The target is a GNAT family acetyltransferase from Ezakiella, possibly a single domain of it.

Target sequence: MKTRLAKINDIDELLVLQKKFHVDTISPEDKPDGFVTTKLTEDQWKSLIEDEKGVSVLIDEDKDDKIVGYALAASWDYWKVWPLFHYMIDRLHEDTYKGEVMSVENSYQYGPICILKEYRSTGAFEKLFFFSLATMKDRFKYLLTFVNQINPRSFNAHTHKVGLDVIKEFEFNNNKYWELGTTTDRTE

Starting nanobody, numbered sequentially along its chain: QVQLVESGGGLVQAGGSLRLSCAASGFTVSKNLMRWYRQAPGKEREWVAAIIGSGASTYYADSVKGRFTISRDNAKNTVYLQMNSLKPEDTAVYYCNVKPIGTGTPGNEYWGQGTQVTVSA

Modelled complex:
Amino acid sequence: MKTRLAKINDIDELLVLQKKFHVDTISPEDKPDGFVTTKLTEDQWKSLIEDEKGVSVLIDEDKDDKIVGYALAASWDYWKVWPLFHYMIDRLHEDTYKGEVMSVENSYQYGPICILKEYRSTGAFEKLFFFSLATMKDRFKYLLTFVNQINPRSFNAHTHKVGLDVIKEFEFNNNKYWELGTTTDRTE
Amino acid sequence: QVQLVESGGGLVQAGGSLRLSCAASGFTVSKNLMRWYRQAPGKEREWVAAIIGSGASTYYADSVKGRFTISRDNAKNTVYLQMNSLKPEDTAVYYCNVKPIGTGTPGNEYWGQGTQVTVSA
């Protein structure tokens, strides 16, 4: 398996993958494994790829470079149009992590990370995470993300596979979340 | 000063049960991320279970899910690991761990000395 930044030509494939993981379109048998609530339009995918260089993809070289997973990362300015991210932006000043106050200048938002079921026990999560983290190292000191408290797979993957710290808990629209973070200077 | 003291390890036959305890001092278990790890001879330390938050949310490694239960007693400031249906591959030194949460300096991490669990065939 190989990681790279997404290209504009990948968008049609990414739209198909997004439907597989999104809460409104995920199959009932896959839903207990986790789903995402953020939905990007074609134009939002294009902006994320071109302007933010914020789409990392995992490809299977043995299957004609099929995209088998992706991770999203962008400045808070990109994310601000979604209500949850706007809520988080308004409260960044309340976050002190490693002795520094979080801001839209020193941090970015990571997620979602989505991997096809058959690739999940192969080290794919770690590989895609550290590739994405490295792409943001020169822009931001801190990665921030969130996990719904009822999602044990996501919590376990973020806190134990890639070692994110718990910053705080928060609530939005009757859901409870853990806010998680790390520094971009990590290589493993 | 933060201190974690594990107890309750021992020798047990496969299929048996043990309950480990982690007595904590210098911080409040209900306000922090509390975890159990284990390390078998010749292997890296691996995460086993976690308990966090006011609602006592619990999380487990796949290898122990359904067999182990993490819990805490806030009045005793103690975390427990109930281990049922033990297998020889559960043989390890078990460590209690705390990682602070909140707006301070959450990167600090503290470990106990560990307690040996040995599961005979």
């Amino acid at each position: 398996m190989k990681t790279r930044l997404a290209k504009i030509n990948d968008i049609d494939e990414l739209l198909v993958l997004q439907k597989k993981f999104h809460v409104d379109t995920i199959s009932p048998e896959d839903k207990p494994d986790g789903f995402v609530t953020t939905k990007l339009t074609e134009d939002q995918w294009k902006s994320l790829i071109e302007d933010e260089k914020g789409v990392s993809v995992l490809i299977d070289e043995d299957k004609d470079d099929k995209i088998v997973g992706y991770a999203l990362a962008a400045s808070w300015d990109y994310w601000k149009v979604w209500p949850l991210f706007h809520y988080m932006i308004d409260r960044l000043h309340e976050d002190t992590y490693k002795g520094e106050v979080m801001s839209v200048e020193n941090s970015y938002q990571y997620g979602p990370i989505c991997i096809l079921k058959e690739y999940r026990s192969t080290g794919a999560f770690e590989k895609l995470f550290f590739f994405s983290l490295a792409t943001m190292k020169d822009r931001f000191k801190y990665l921030l993300t969130f996990v719904n408290q009822i999602n044990p797979r996501s919590f376990n993957a973020h806190t134990h596979k890639v070692g994110l710290d718990v910053i705080k808990e928060f609530e939005f629209n009757n859901n409870k979340y853990w806010e998680l973070g790390t520094t971009t200077d990590r290589t493993e | 000063q933060v201190q974690l003291v594990e107890s309750g390890g021992g020798l047990v036959q496969a299929g048996g049960s043990l309950r480990l305890s982690c007595a904590a001092s210098g911080f409040t278990v209900s306000k922090n991320l509390m975890r159990w790890y284990r390390q078998a001879p010749g292997k890296e330390r691996e995460w086993v279970a976690a308990i966090i938050g006011s609602g006592a949310s619990t999380y487990y490694a796949d290898s122990v899910k359904g067999r182990f239960t993490i819990s805490r007693d806030n009045a005793k400031n103690t975390v427990y690991l109930q281990m049922n249906s033990l297998k020889p591959e559960d043989t390890a030194v078990y460590y209690c761990n705390v990682k602070p949460i909140g707006t301070g300096t959450p990167g600090n991490e503290y470990w106990g000395q560990g307690t040996q669990v040995t599961v005979s065939a």

All structures and binding effects described here are computed, not measured.

## Step 1: Position 57

The binder's Ser57, in CDR2, only brushes target Gln149 and Trp178. What does the substitution S57V do? Predicted binding is much weaker, so the starting nanobody remains the working design. No reliable binding pose emerges, and serine's faint contacts do not explain why.

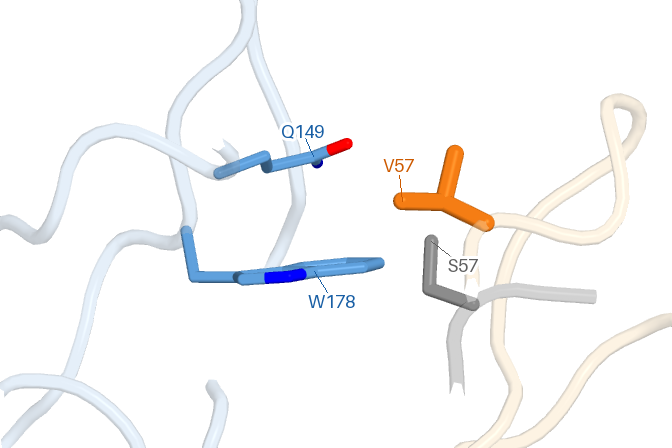
S57V near target Gln149 and Trp178, with the old side chain gray, the new one orange and target residues blue. Each close-up shows one of several predicted models, with close polar atoms joined by dashes; the discussion ignores those that don't recur across predictions.

## Step 2: Position 59

Tyr59 in the binder's CDR2 rests against target Pro152 and Phe155 and hydrogen-bonds to Trp178 and the Gln149 backbone. How does Y59G fare? It makes predicted binding far weaker, with no dependable pose. Glycine has no side chain, so both packing and hydrogen bonds are presumably lost.

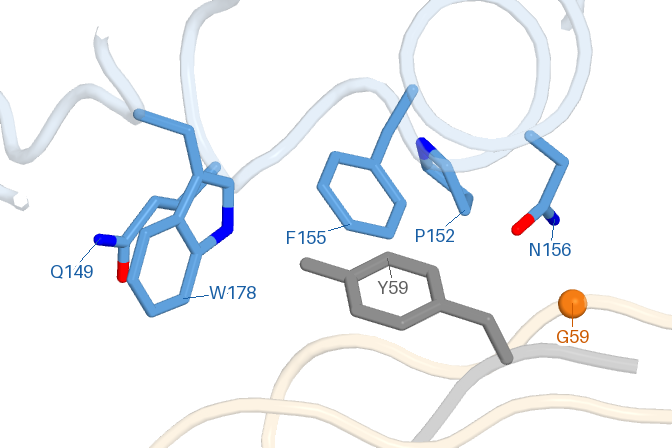
Y59G with target Gln149, Pro152, Phe155 and Trp178.

## Step 3: Position 59

What if Y59R puts arginine against the same target residues? Predicted binding is again much weaker, and the pose is uncertain. Arginine can donate hydrogen bonds, but its flexible, charged chain probably substitutes poorly for a ring beside proline and phenylalanine.

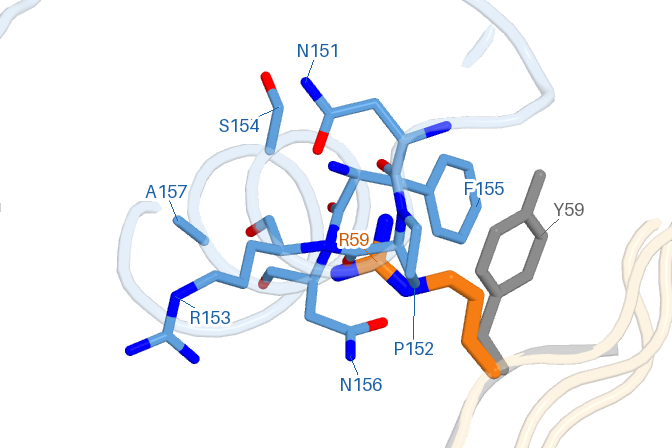
Y59R laid onto the earlier pose, near target Pro152, Phe155 and Asn156.

## Step 4: Positions 35 and 102

The binder's Arg35 (CDR1) leans on target His160, while its Gly102 (CDR3) forms a backbone-to-backbone hydrogen bond with target Ile167. What follows from R35Q with G102E? The pair leaves predicted binding far weaker, without a credible pose. A glutamate could crowd the backbone pairing, but this step cannot separate the substitutions.

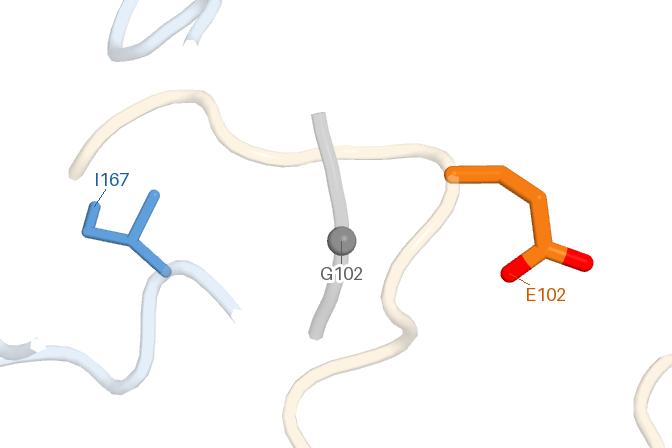
G102E laid onto the earlier pose, beside target Ile167.

## Step 5: Position 52

Ile52 in the binder's CDR2 sits against target Val166 and Trp178. What comes of I52V, which removes one carbon? Much weaker predicted binding results, and no pose is convincing. Isoleucine's extra reach may be needed to fill this hydrophobic space.

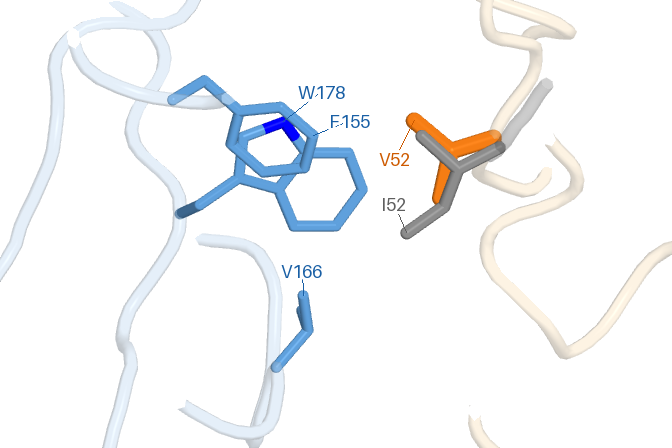
I52V with target Phe155, Val166 and Trp178.

## Step 6: Position 101

The binder's Ile101, in CDR3, also lies against target Val166. How does I101V play out? Predicted binding becomes far weaker, with no settled pose. The fit against Val166 seems sensitive to side-chain size and shape.

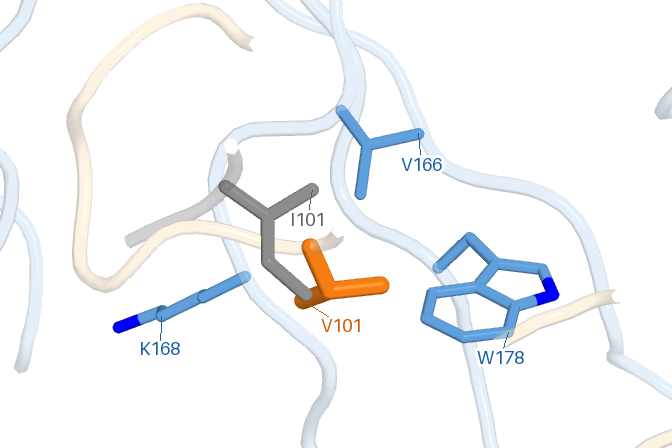
I101V with target Val166, Lys168 and Trp178.

## Step 7: Positions 57 and 103

The binder's Ser57 skims target Gln149 and Trp178, and its CDR3 residue Thr103 grazes target Glu94 through Tyr97 and Ile167. What happens when S57V accompanies T103S? Predicted binding is much stronger, and this becomes the working design.

Val57 packs against target Trp178, while Ser103 nestles against target Thr96 and hydrogen-bonds to its backbone. Shedding a methyl group may let the hydroxyl approach more closely. Since S57V alone was unfavorable, T103S appears to make the difference, though it is not tested without Val57.

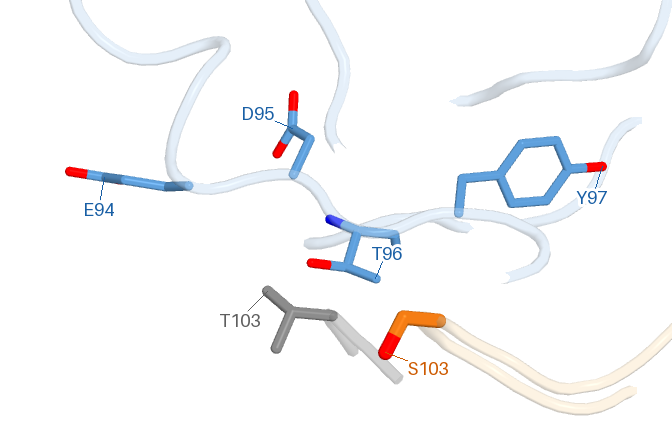
T103S with target Glu94, Asp95, Thr96 and Tyr97.

## Step 8: Position 59

The binder's Tyr59 keeps its hydrogen bonds and now packs against target Gln149 as well as Pro152 and Phe155. What does Y59N bring? Predicted binding turns far weaker, and no reliable pose appears. Asparagine is polar but probably too short to reach the same partners.

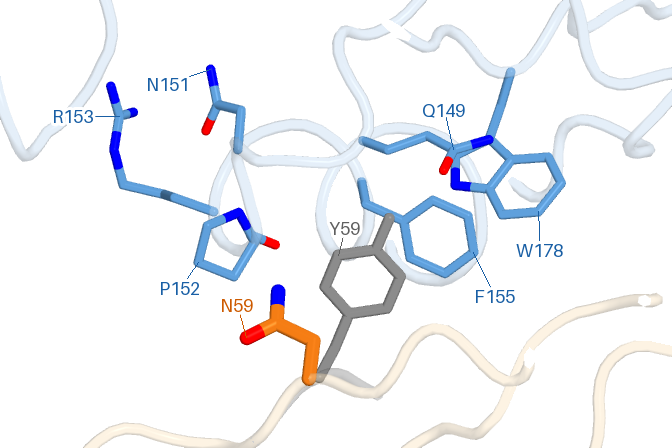
Y59N laid onto the earlier pose, near target Gln149, Pro152, Phe155 and Trp178.

## Step 9: Positions 104 and 107

In the binder's CDR3, Gly104 lightly touches target Thr96, and Gly107 target Asp165. How do G104A and G107D fare together? They give much weaker predicted binding and no trustworthy pose. The loop may need glycine's flexibility, or the new aspartate may repel target Asp165; neither substitution is isolated.

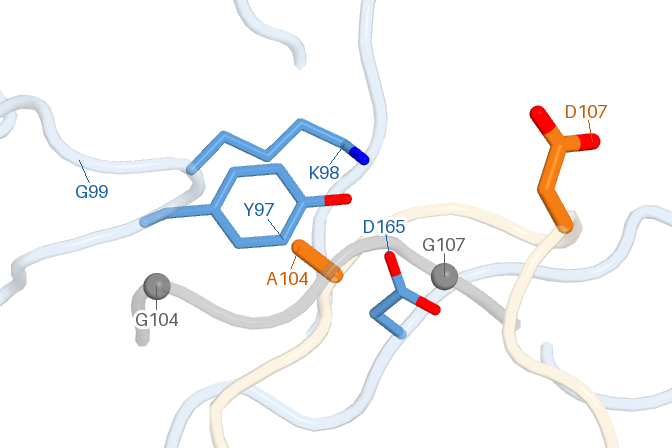
G104A and G107D laid onto the earlier pose, near target Tyr97, Lys98 and Asp165.

## Step 10: Position 55

Gly55 in the binder's CDR2 has no lasting contact with the target. What is the effect of G55E? Predicted binding is stronger, so Glu55 joins the working design. It only just reaches target Lys176, but opposite charges attract even without close packing, which may explain the gain.

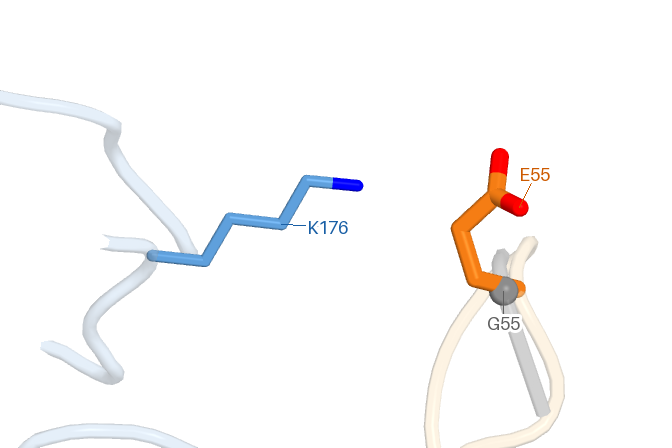
G55E beside target Lys176.

## Step 11: Position 33

The binder's Leu33, in CDR1, presses against target Phe155. Where does L33V lead? To weaker predicted binding, so leucine stays.

Val33 meets target Val166 instead, and binder Arg35 gains a hydrogen bond to target Thr159. However, binder Ile52 loses its packing against Val166, and binder Lys99 its hydrogen bonds to the backbone of target Gly163 and Leu164. The shorter side chain seems to unsettle its neighbors.

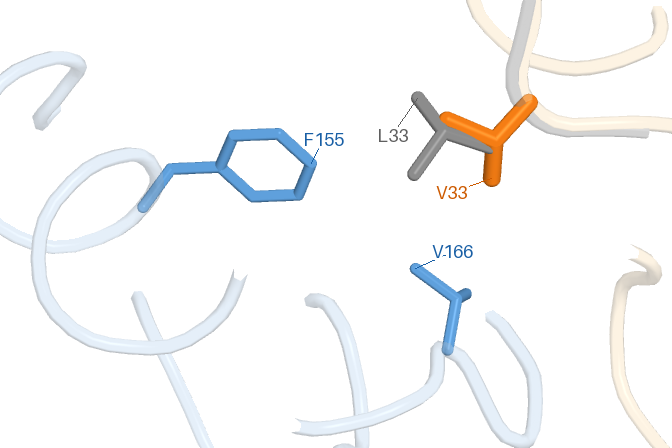
L33V with target Phe155 and Val166.

## Step 12: Position 59

What if Y59I sets isoleucine where the binder's tyrosine meets target Gln149, Pro152, Phe155 and Trp178? Predicted binding is far weaker, with the pose unresolved. A hydrophobic side chain with neither ring nor hydroxyl is apparently not enough.

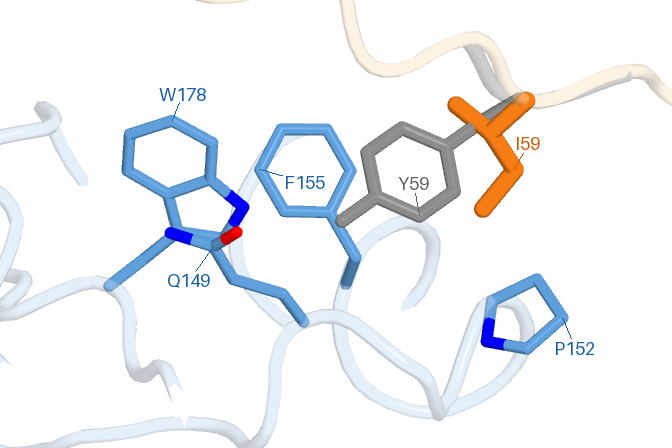
Y59I laid onto the earlier pose, near target Gln149, Pro152, Phe155 and Trp178.

## Step 13: Position 35

By now the binder's Arg35 only grazes target Thr159. What does R35Q do on its own? It makes predicted binding stronger and is carried forward.

Gln35 hydrogen-bonds to target His160, and binder Ser54 gains hydrogen bonds to target Glu169. Meanwhile, binder Tyr37 loses its hold on His160, and binder Lys99 its bond to the target's Gly163 backbone. The shorter, neutral amide probably suits the histidine better. This points to G102E as the trouble in step 4, although the working design has since changed.

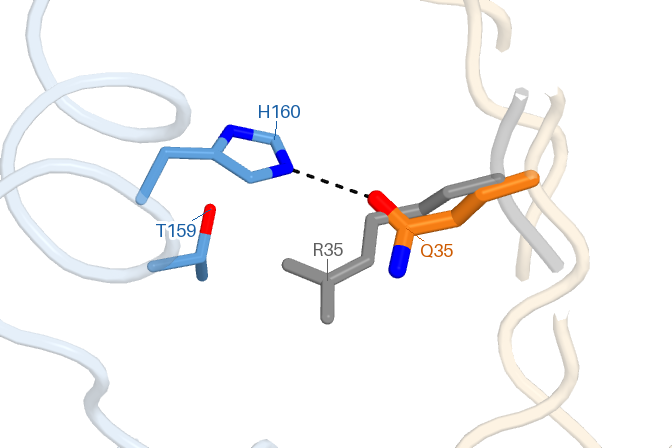
R35Q with target Thr159 and His160.

## Step 14: Positions 57 and 101

The binder's Val57 lies against target Trp178, and its Ile101 against target Val166. What do V57P and I101L do together? Predicted binding is much weaker.

Leu101 still meets Val166, and binder Glu55 now packs against target Lys176, but Pro57 merely brushes target Gln149 and Trp178. Lost packing or proline's backbone constraint could be responsible, though leucine's different shape cannot be ruled out.

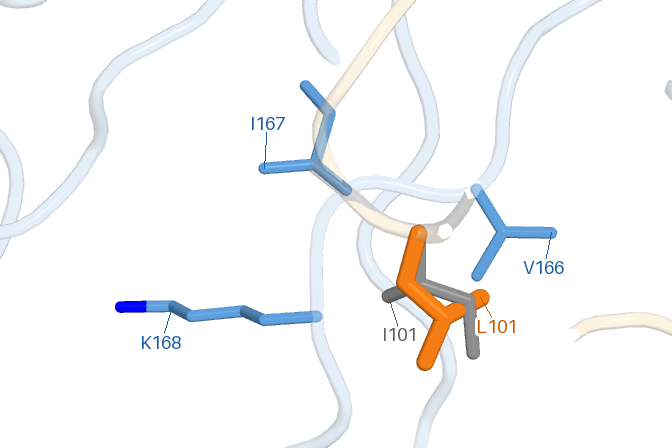
I101L with target Val166, Ile167 and Lys168.

## Step 15: Positions 53 and 59

Gly53 in the binder's CDR2 just reaches target Glu169 and Trp178, while its Tyr59 retains the usual packing and hydrogen bonds. What results from G53W plus Y59F? Far weaker predicted binding follows, with no believable pose. Tryptophan may be too bulky, and phenylalanine lacks the hydroxyl; either could matter.

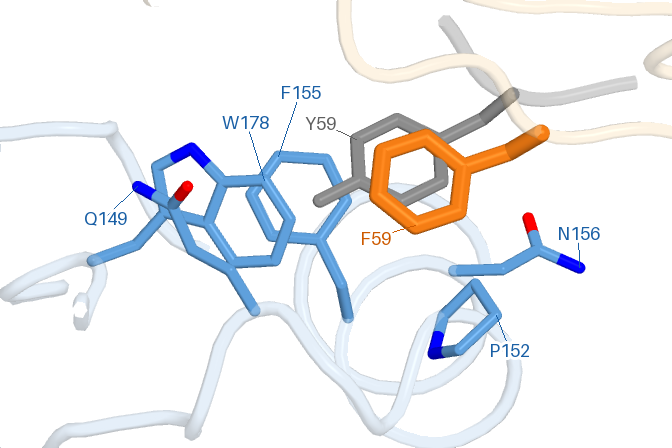
Y59F with target Gln149, Pro152, Phe155 and Trp178.

## Step 16: Position 101

How does I101Y change things where the binder's isoleucine meets target Val166? Predicted binding is weaker, and isoleucine stays.

Tyr101 covers target Val166 and Ile167, and binder Lys99 gains a salt bridge to target Asp165. Yet binder Gly102 loses a backbone hydrogen bond to Val166, and binder Ser103 its packing against target Thr96. As with valine, a change of size seems to spoil the loop's fit.

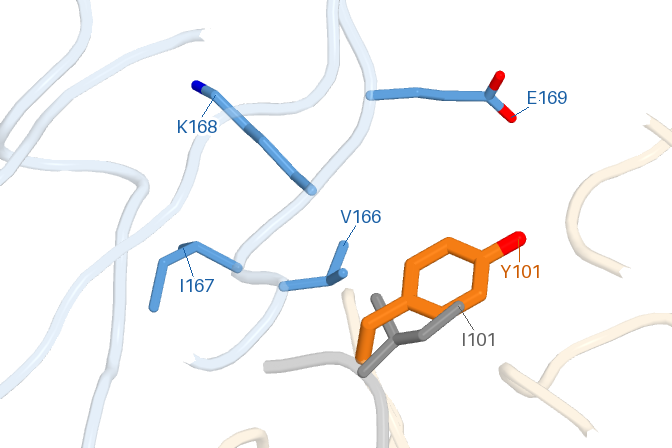
I101Y with target Val166, Ile167 and Lys168.

## Step 17: Position 59

The binder's Tyr59 hydrogen-bonds to target Trp178 and the Gln149 backbone, its ring against Pro152 and Phe155. What does Y59F do alone? Predicted binding is much weaker.

Phe59 packs against target Pro152, Phe155 and Asn156, but both hydrogen bonds vanish and the pose shifts. Binder Lys99 and Pro106 gain contacts, while binder Trp47, Gly102 and Ser103 lose some. The hydroxyl seems to hold the nanobody in position, which the ring alone cannot do.

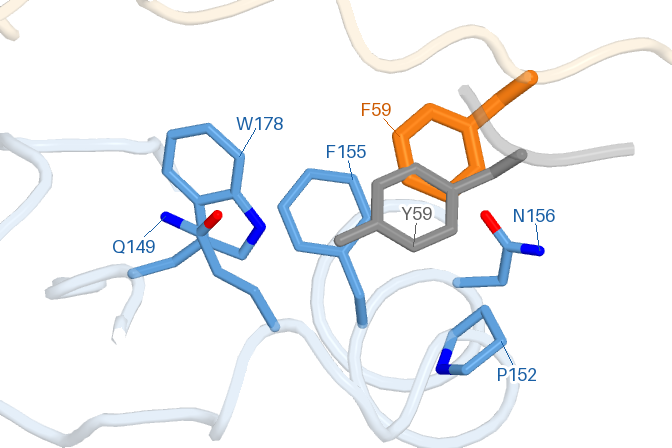
Y59F with target Gln149, Pro152, Phe155, Asn156 and Trp178.

## The resulting design

The best design overall comes from step 13 and carries R35Q, G55E, S57V and T103S. Its predicted binding is much stronger than the starting nanobody's, and its interface is modelled with confidence.

Final sequence: QVQLVESGGGLVQAGGSLRLSCAASGFTVSKNLMQWYRQAPGKEREWVAAIIGSEAVTYYADSVKGRFTISRDNAKNTVYLQMNSLKPEDTAVYYCNVKPIGSGTPGNEYWGQGTQVTVSA

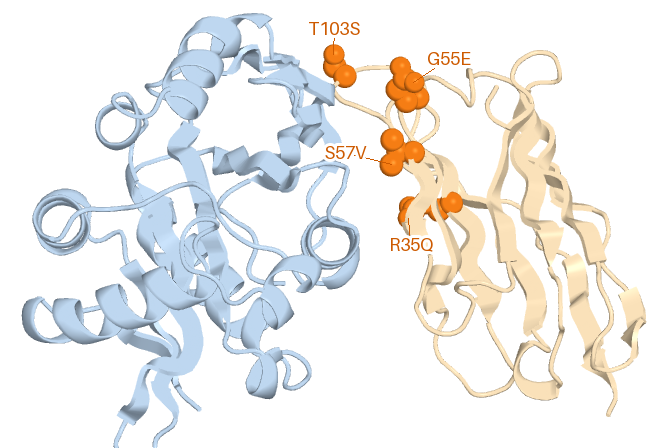
The whole final complex, with the target pale blue, the binder pale orange and the side chains that differ from the start as orange spheres.

## What this target wants

The predictions favor hydrophobic side chains closely fitted to target Phe155, Val166 and Trp178, supplied by the binder's Leu33, Ile52, Val57 and Ile101, with Val57 favored only alongside Ser103. They strongly favor tyrosine at binder position 59, where ring and hydroxyl both seem necessary.

Around this core, they favor matched polar partners. The binder's Gln35 and framework Trp47 hydrogen-bond to target His160, its Ser54 bonds to target Glu169, and its Glu55 forms a salt bridge with target Lys176. In CDR3, Gly102 pairs with the backbone of target Val166 and Ile167, and the small Ser103 fits against target Thr96.

They disfavor shortening binder residues 33, 52 or 101, enlarging 101 to tyrosine, and every tested replacement of Tyr59. Proline at 57 and replacements of the glycines at 53, 102, 104 and 107 also look risky, although these are tested only in pairs.